# Side chains at the interface of a minibinder and a tail assembly chaperone

The target is a Microbacterium tail assembly chaperone, or possibly one domain of it: MIDIDAGIAKARARAEKRETVVQPVIFNDAQIGVKMTAMSDDDWRAYTLLHPPREAVRLDLNAATNLDSAVREYQGVVLVDGDESDDLLATNADGETVYRWPEVYDTLSRQDRENLAFALWMIHDSWYQEALKTAGKARTGSPQS

The starting binder is a helical minibinder of 63 residues: MKNEAKKQIYRAQEGLLLLGFPSFQARNYIDSAAAGVADEDWDEELDEAVEKFYKTLEELDKV

The target site combines a helical face, including Phe118, Trp121, Met122 and Asp125, with a strand running from Thr20 to Pro24 just after Glu19. All structures and binding outcomes here are computed, not measured. Each candidate is compared with the current lead, the best design so far.

## Binder helices 1 and 2 and their connecting loop

Candidate 1 changes binder alanine 12 to valine, glutamate 14 to aspartate, phenylalanine 21 to arginine and serine 32 to alanine. The starting design has no reliable placement on the target, so its contacts are unknown. Is this candidate predicted to bind worse?

Result: Yes, worse. It also lacks a reliable placement, so contacts offer no explanation. The starting design remains the current lead.

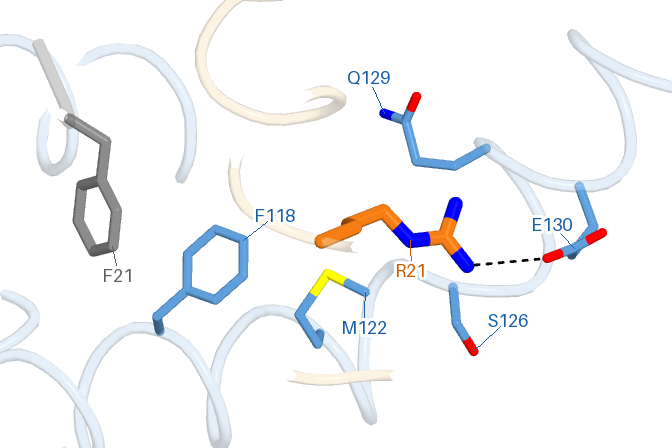
Phenylalanine 21 to arginine near target Phe118 and Met122, with the old binder overlaid on the new pose, the old side chain gray, the new orange and target residues blue. These views use one predicted model apiece and draw its polar contacts as dashes; some don't hold up in repeat predictions, and the text doesn't count them.

Candidate 2 changes binder phenylalanine 21 to leucine in the loop, and tyrosine 29 to tryptophan, alanine 33 to leucine and alanine 35 to serine in helix 2. How would this alter engagement with the target?

Result: Predicted engagement strengthens, and this becomes the current lead. In a now credible pose, binder Leu21 and Trp29 rest against target Phe118, and Trp29 hydrogen bonds to target Gln23 and Asn115. Binder Ser35 bonds to target Gln31, while Leu33 grazes target Pro24. Nonpolar packing flanked by hydrogen bonds probably fixes the orientation, though no single replacement can be credited.

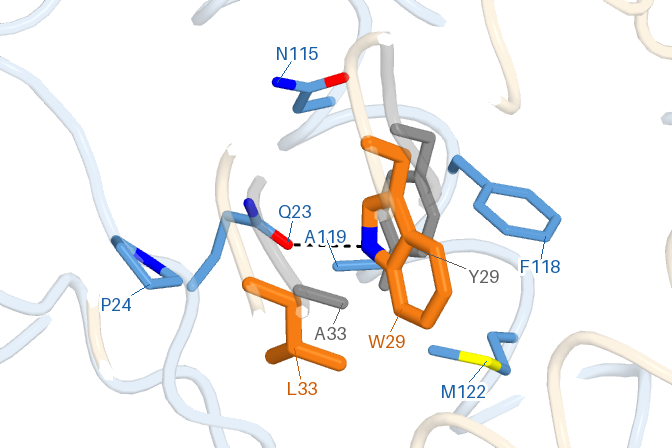
Tyrosine 29 to tryptophan and alanine 33 to leucine near target Gln23, Pro24, Asn115 and Phe118.

Candidate 3 changes binder alanine 12 to methionine in helix 1, where the alanine touches target Phe118. How does this change affinity?

Result: Predicted affinity is about unchanged, and the replacement is not kept. Methionine also reaches target Met122, but binder Leu19 leaves target Phe118 as other contacts form, so gains and losses may cancel.

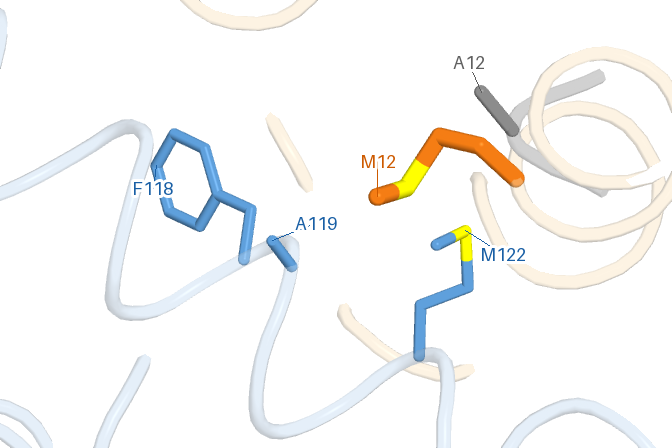
Alanine 12 to methionine near target Phe118, Ala119 and Met122.

Candidate 4 changes binder glutamine 8 to glutamate, leucine 18 to methionine and serine 32 to glutamate. The glutamine lies against target Val21 and Met122, and the leucine against target Trp121 and Gln129. The serine hydrogen bonds to target Gln23 and the Pro24 backbone. Is this harmful or helpful?

Result: Very harmful, by prediction, leaving no reliable pose. Glutamate cannot donate hydrogen bonds as serine does, which is one possible cause.

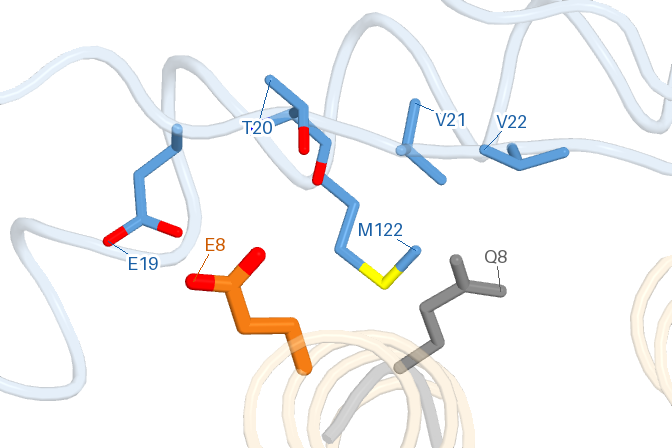
Glutamine 8 to glutamate, overlaid on the earlier pose, near target Glu19, Val21 and Met122.

## Around the target's helical face

Candidate 5 changes binder glycine 15 to phenylalanine in helix 1, where the glycine only brushes target Trp121. True or false: this makes a weaker binder.

Result: False, predicted binding is stronger, and this becomes the current lead. The ring lies against target Trp121, Met122 and Asp125, probably filling space that glycine leaves empty. The gain comes despite lost salt bridges from binder Lys7 and Arg11 to target Glu19 and Glu130, respectively.

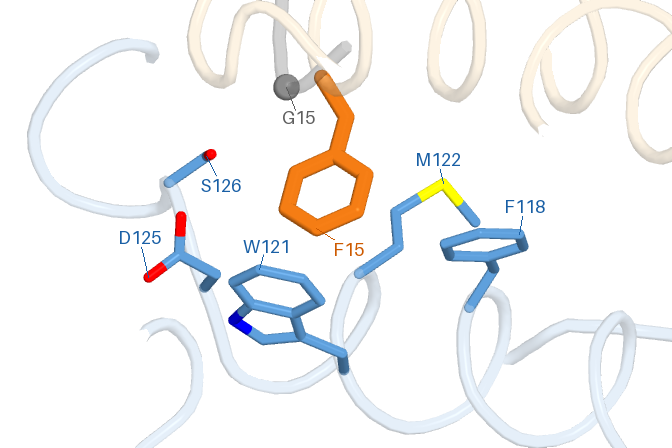
Glycine 15 to phenylalanine near target Trp121, Met122 and Asp125.

Candidate 6 changes binder glutamine 13 to methionine in helix 1 and phenylalanine 24 to serine in helix 2. Neither old residue contacts the target consistently. Is this candidate worse at binding than the current lead?

Result: No, it is predicted to be far better, and both replacements are kept. Neither new residue makes a lasting contact, and binder Gln8 loses its packing with target Val21, so the interface does not explain the gain.

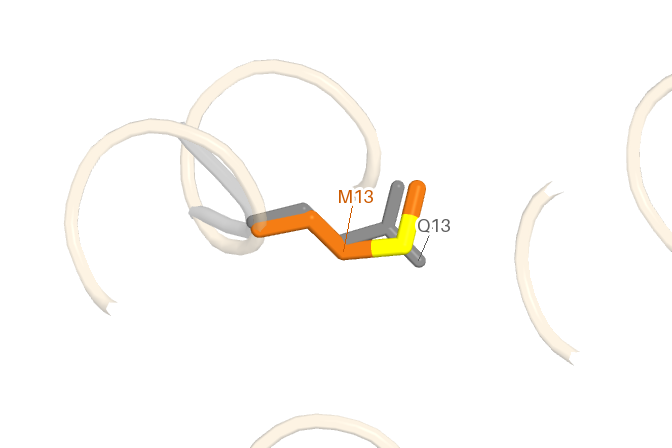
Glutamine 13 to methionine, with no target residue near enough to draw.

Candidate 7 changes binder arginine 11 to lysine, asparagine 28 to tryptophan, serine 32 to valine and leucine 33 to valine. The arginine forms a salt bridge with target Glu19 and bonds to the target Met122 backbone. The asparagine bonds to target Gln111, and the serine to the target strand, which the leucine grazes. How would engagement change?

Result: Predicted engagement weakens greatly, and no dependable pose remains. Lost hydrogen bonds may contribute, as may placing two valines, which are poor helix formers, in helix 2.

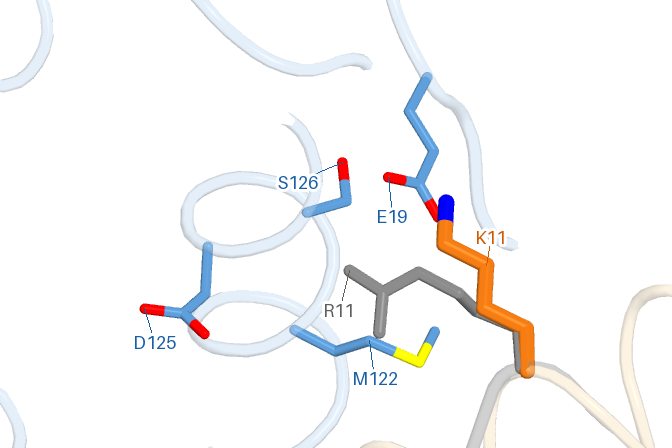
Arginine 11 to lysine, overlaid on the earlier pose, near target Glu19 and Met122.

Candidate 8 changes binder leucine 19 to tryptophan and serine 35 to tyrosine. The leucine touches target Trp121, and the serine bonds to target Gln31. What happens to affinity?

Result: Predicted affinity stays about level, so the current lead stands. Binder Trp19 adds packing with target Asn62 and a hydrogen bond to target Asp125. This may be offset as binder position 35 loses its side-chain bond and Ser32 its bond to target Pro24.

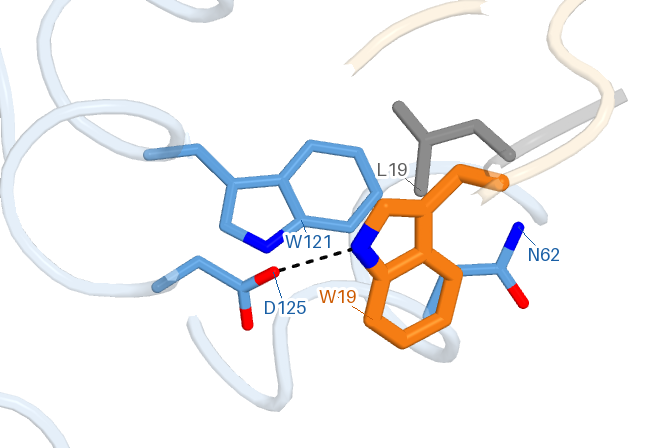
Leucine 19 to tryptophan near target Asn62, Trp121 and Asp125.

## Target Glu19 and the aromatic patch

Candidate 9 changes binder glutamine 8 to leucine, arginine 11 to tyrosine and leucine 21 to alanine. The glutamine now bonds to the target Val22 backbone, the arginine pairs with target Glu19, and the leucine covers target Phe118. Do these replacements harm or help?

Result: They do great harm in the prediction, with no credible placement left. Removing a charge pair while shrinking a nonpolar contact plausibly loosens two attachment points at once.

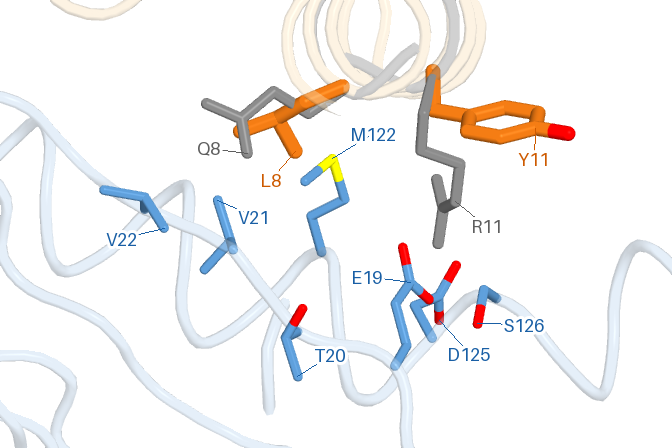
Arginine 11 to tyrosine and glutamine 8 to leucine, overlaid on the earlier pose, near target Glu19, Val22 and Met122.

Candidate 10 changes binder arginine 11 to tyrosine, glutamate 14 to proline, phenylalanine 15 to arginine and serine 32 to aspartate. In order, the old residues pair with target Glu19, pair with target Lys133, cover target Trp121 and Met122, and bond to the target strand. True or false: binding weakens.

Result: True, predicted binding is far weaker and the pose becomes unreliable. Proline may disrupt helix 1, and arginine may suit the nonpolar patch poorly, but the effects cannot be separated.

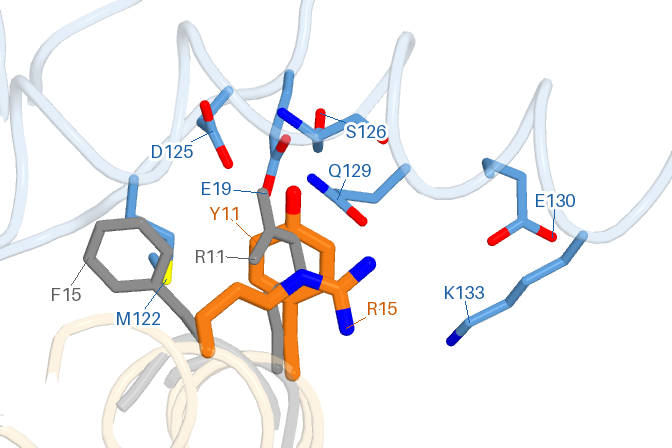
Arginine 11 to tyrosine and phenylalanine 15 to arginine, overlaid on the earlier pose, near target Glu19, Met122 and Asp125.

Candidate 11 changes binder glutamine 8 to leucine, leucine 19 to tryptophan, leucine 21 to tryptophan and asparagine 28 to serine. The old residues contact target Val22, Trp121, Phe118 and Gln111, respectively. Does this candidate bind worse than the current lead?

Result: Yes, it is predicted to be worse. Binder Trp21 spreads over target Arg58, Leu59, Asn62, Phe118 and Trp121, and binder Trp19 bonds to target Asp125. However, binder Leu8 and Ser28 lack their predecessors' hydrogen bonds, which may outweigh the broader packing.

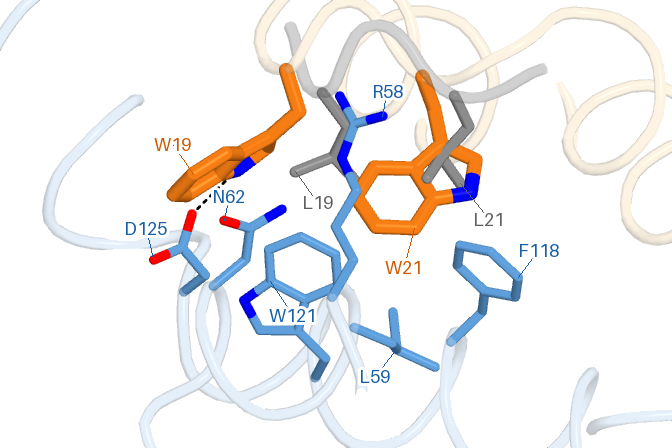
Leucine 21 to tryptophan and leucine 19 to tryptophan near target Leu59, Asn62, Phe118 and Trp121.

Candidate 12 changes binder glutamine 8 to proline, arginine 11 to valine, leucine 21 to serine and leucine 33 to methionine. The first three contact target Val22, Glu19 and Phe118, respectively, while the fourth skims the target strand. How would engagement respond?

Result: Modelled engagement weakens sharply, and no trustworthy pose emerges. A proline within helix 1, the lost salt bridge and a small polar residue facing target Phe118 could each contribute.

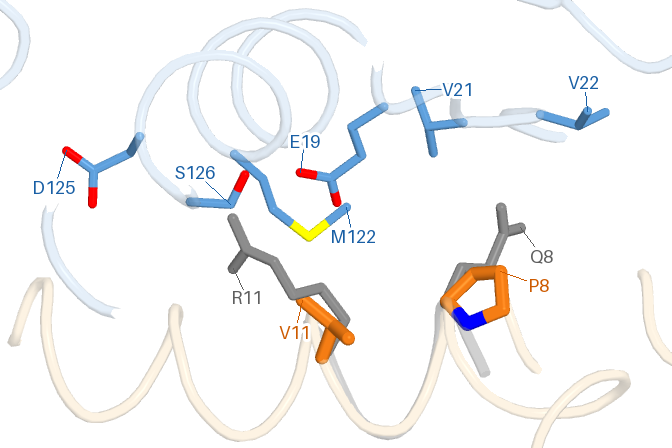
Arginine 11 to valine and glutamine 8 to proline, overlaid on the earlier pose, near target Glu19, Val22 and Met122.

Candidate 13 changes binder glutamine 8 to lysine, arginine 11 to glutamate and leucine 16 to alanine. The glutamine bonds to target Val22, the arginine pairs with target Glu19, and the leucine has no regular partner. How does affinity change?

Result: Predicted affinity rises, and this becomes the current lead. Binder Lys8 takes over the salt bridge to target Glu19, bonds to the target Thr20 backbone and lies against target Val21. These contacts may outweigh the expected repulsion between binder Glu11 and target Glu19, though lysine is not tested alone.

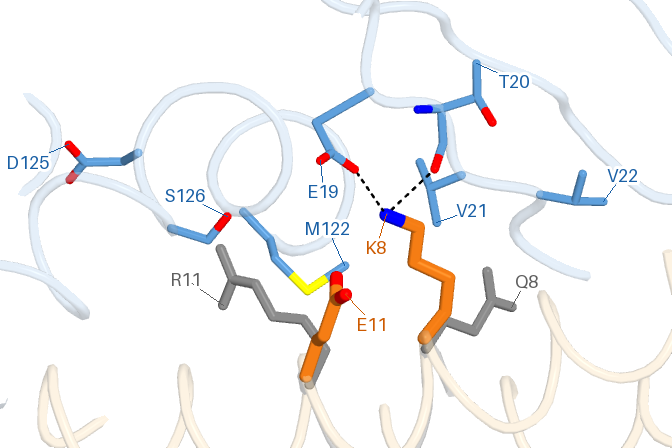
Arginine 11 to glutamate and glutamine 8 to lysine near target Glu19, Thr20 and Val21.

## The end of helix 1, helix 3 and the target strand

Candidate 14 changes binder phenylalanine 15 to alanine, leucine 17 to alanine and leucine 18 to aspartate. Binder Phe15 covers target Trp121, Met122 and Asp125; binder Leu17 has no stable contact, and Leu18 touches target Gln129. Is this harmful or helpful?

Result: Neither, by prediction, and the current lead stands. Binder Ala15 still reaches target Trp121 and Met122, while binder Asp18 touches target Trp121 near the like charge of target Asp125. New contacts from binder Leu19 to target Asn62 and Ala63 may compensate for the missing ring.

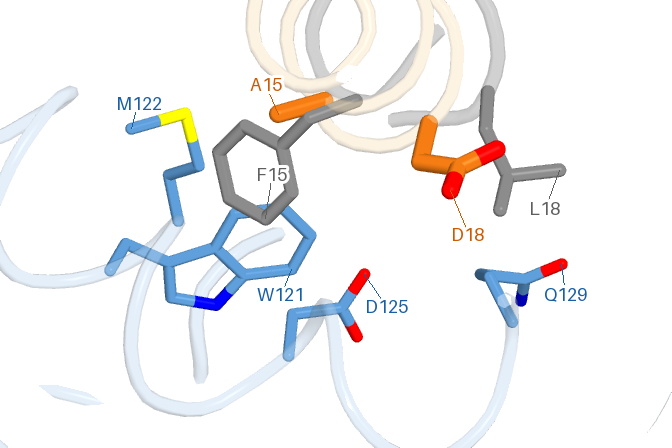
Leucine 18 to aspartate and phenylalanine 15 to alanine near target Trp121, Met122 and Asp125, with the old binder overlaid on the new pose.

Candidate 15 changes binder leucine 19 to glutamine and, in helix 3, glutamate 51 to lysine, lysine 55 to glutamate and glutamate 58 to aspartate. Only the leucine has a consistent partner, target Trp121. True or false: this makes a weaker binder.

Result: False, predicted binding strengthens, and all four replacements are kept. Binder Gln19 still rests on target Trp121 and the helix 3 positions gain no lasting contact, so the interface gives no clear reason.

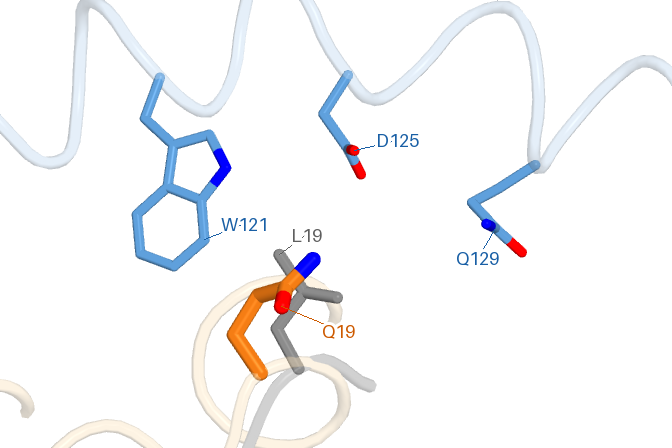
Leucine 19 to glutamine near target Trp121, Asp125 and Gln129.

Candidate 16 changes binder leucine 33 to threonine, where the leucine lightly touches target Val22, Gln23 and Pro24. Is this candidate worse at binding?

Result: Yes, it is predicted to be far worse, with no reliable pose. Such light contacts do not explain so large a loss. Leucine may support helix 2 or shield neighboring hydrogen bonds from water.

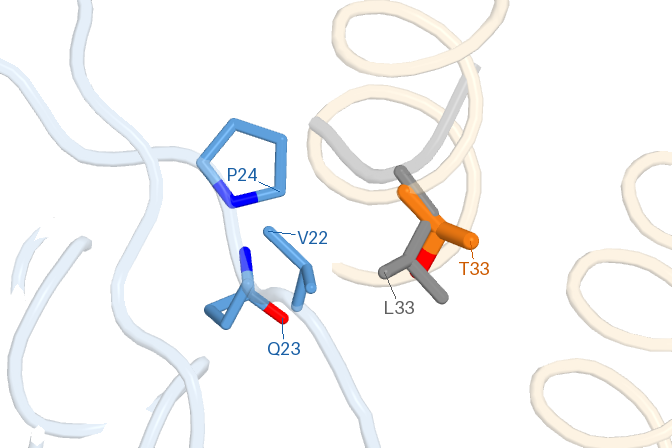
Leucine 33 to threonine, overlaid on the earlier pose, near target Val22, Gln23 and Pro24.

## The whole interface

The best design is candidate 15, predicted to bind far better than the start. It carries the replacements from candidates 2, 5, 6, 13 and 15.

Its sequence is: MKNEAKKKIYEAMEFALLQGLPSSQARNWIDSLASGVADEDWDEELDEAVKKFYETLDELDKV

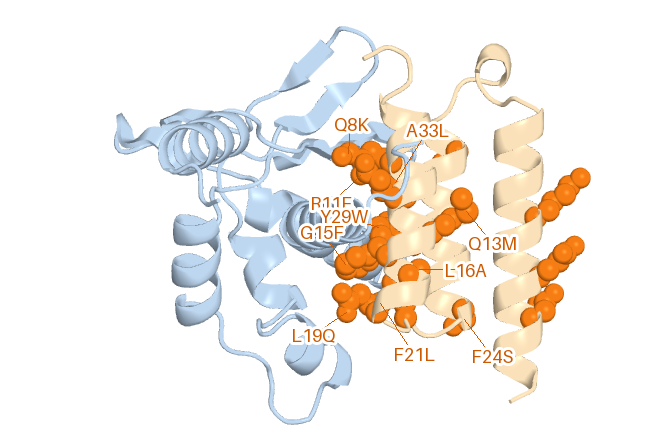
The final complex, with the target pale blue, the binder pale orange and side chains that differ from the start as orange spheres.

On the target's helical face, the predictions favor nonpolar cover for Phe118, Trp121 and Met122, supplied by binder Phe15, Leu21 and Trp29. Phenylalanine beats glycine at binder position 15, although alanine is tolerated there alongside other replacements. Binder position 19 accepts leucine or glutamine against target Trp121.

Along the target strands, they favor small hydrogen-bonding residues: binder Ser32 for target Gln23 and Pro24 and, less strictly, binder Ser35 for target Gln31. They also favor leucine at binder position 33 despite its light contact, and a positive partner for target Glu19, supplied by binder Lys8.

The clearest thing to avoid is threonine at binder position 33. With less certainty, because these replacements come in groups, the predictions also disfavor replacing binder Ser32, shrinking Leu21, putting proline in helix 1, and trading hydrogen bonds for aromatic bulk.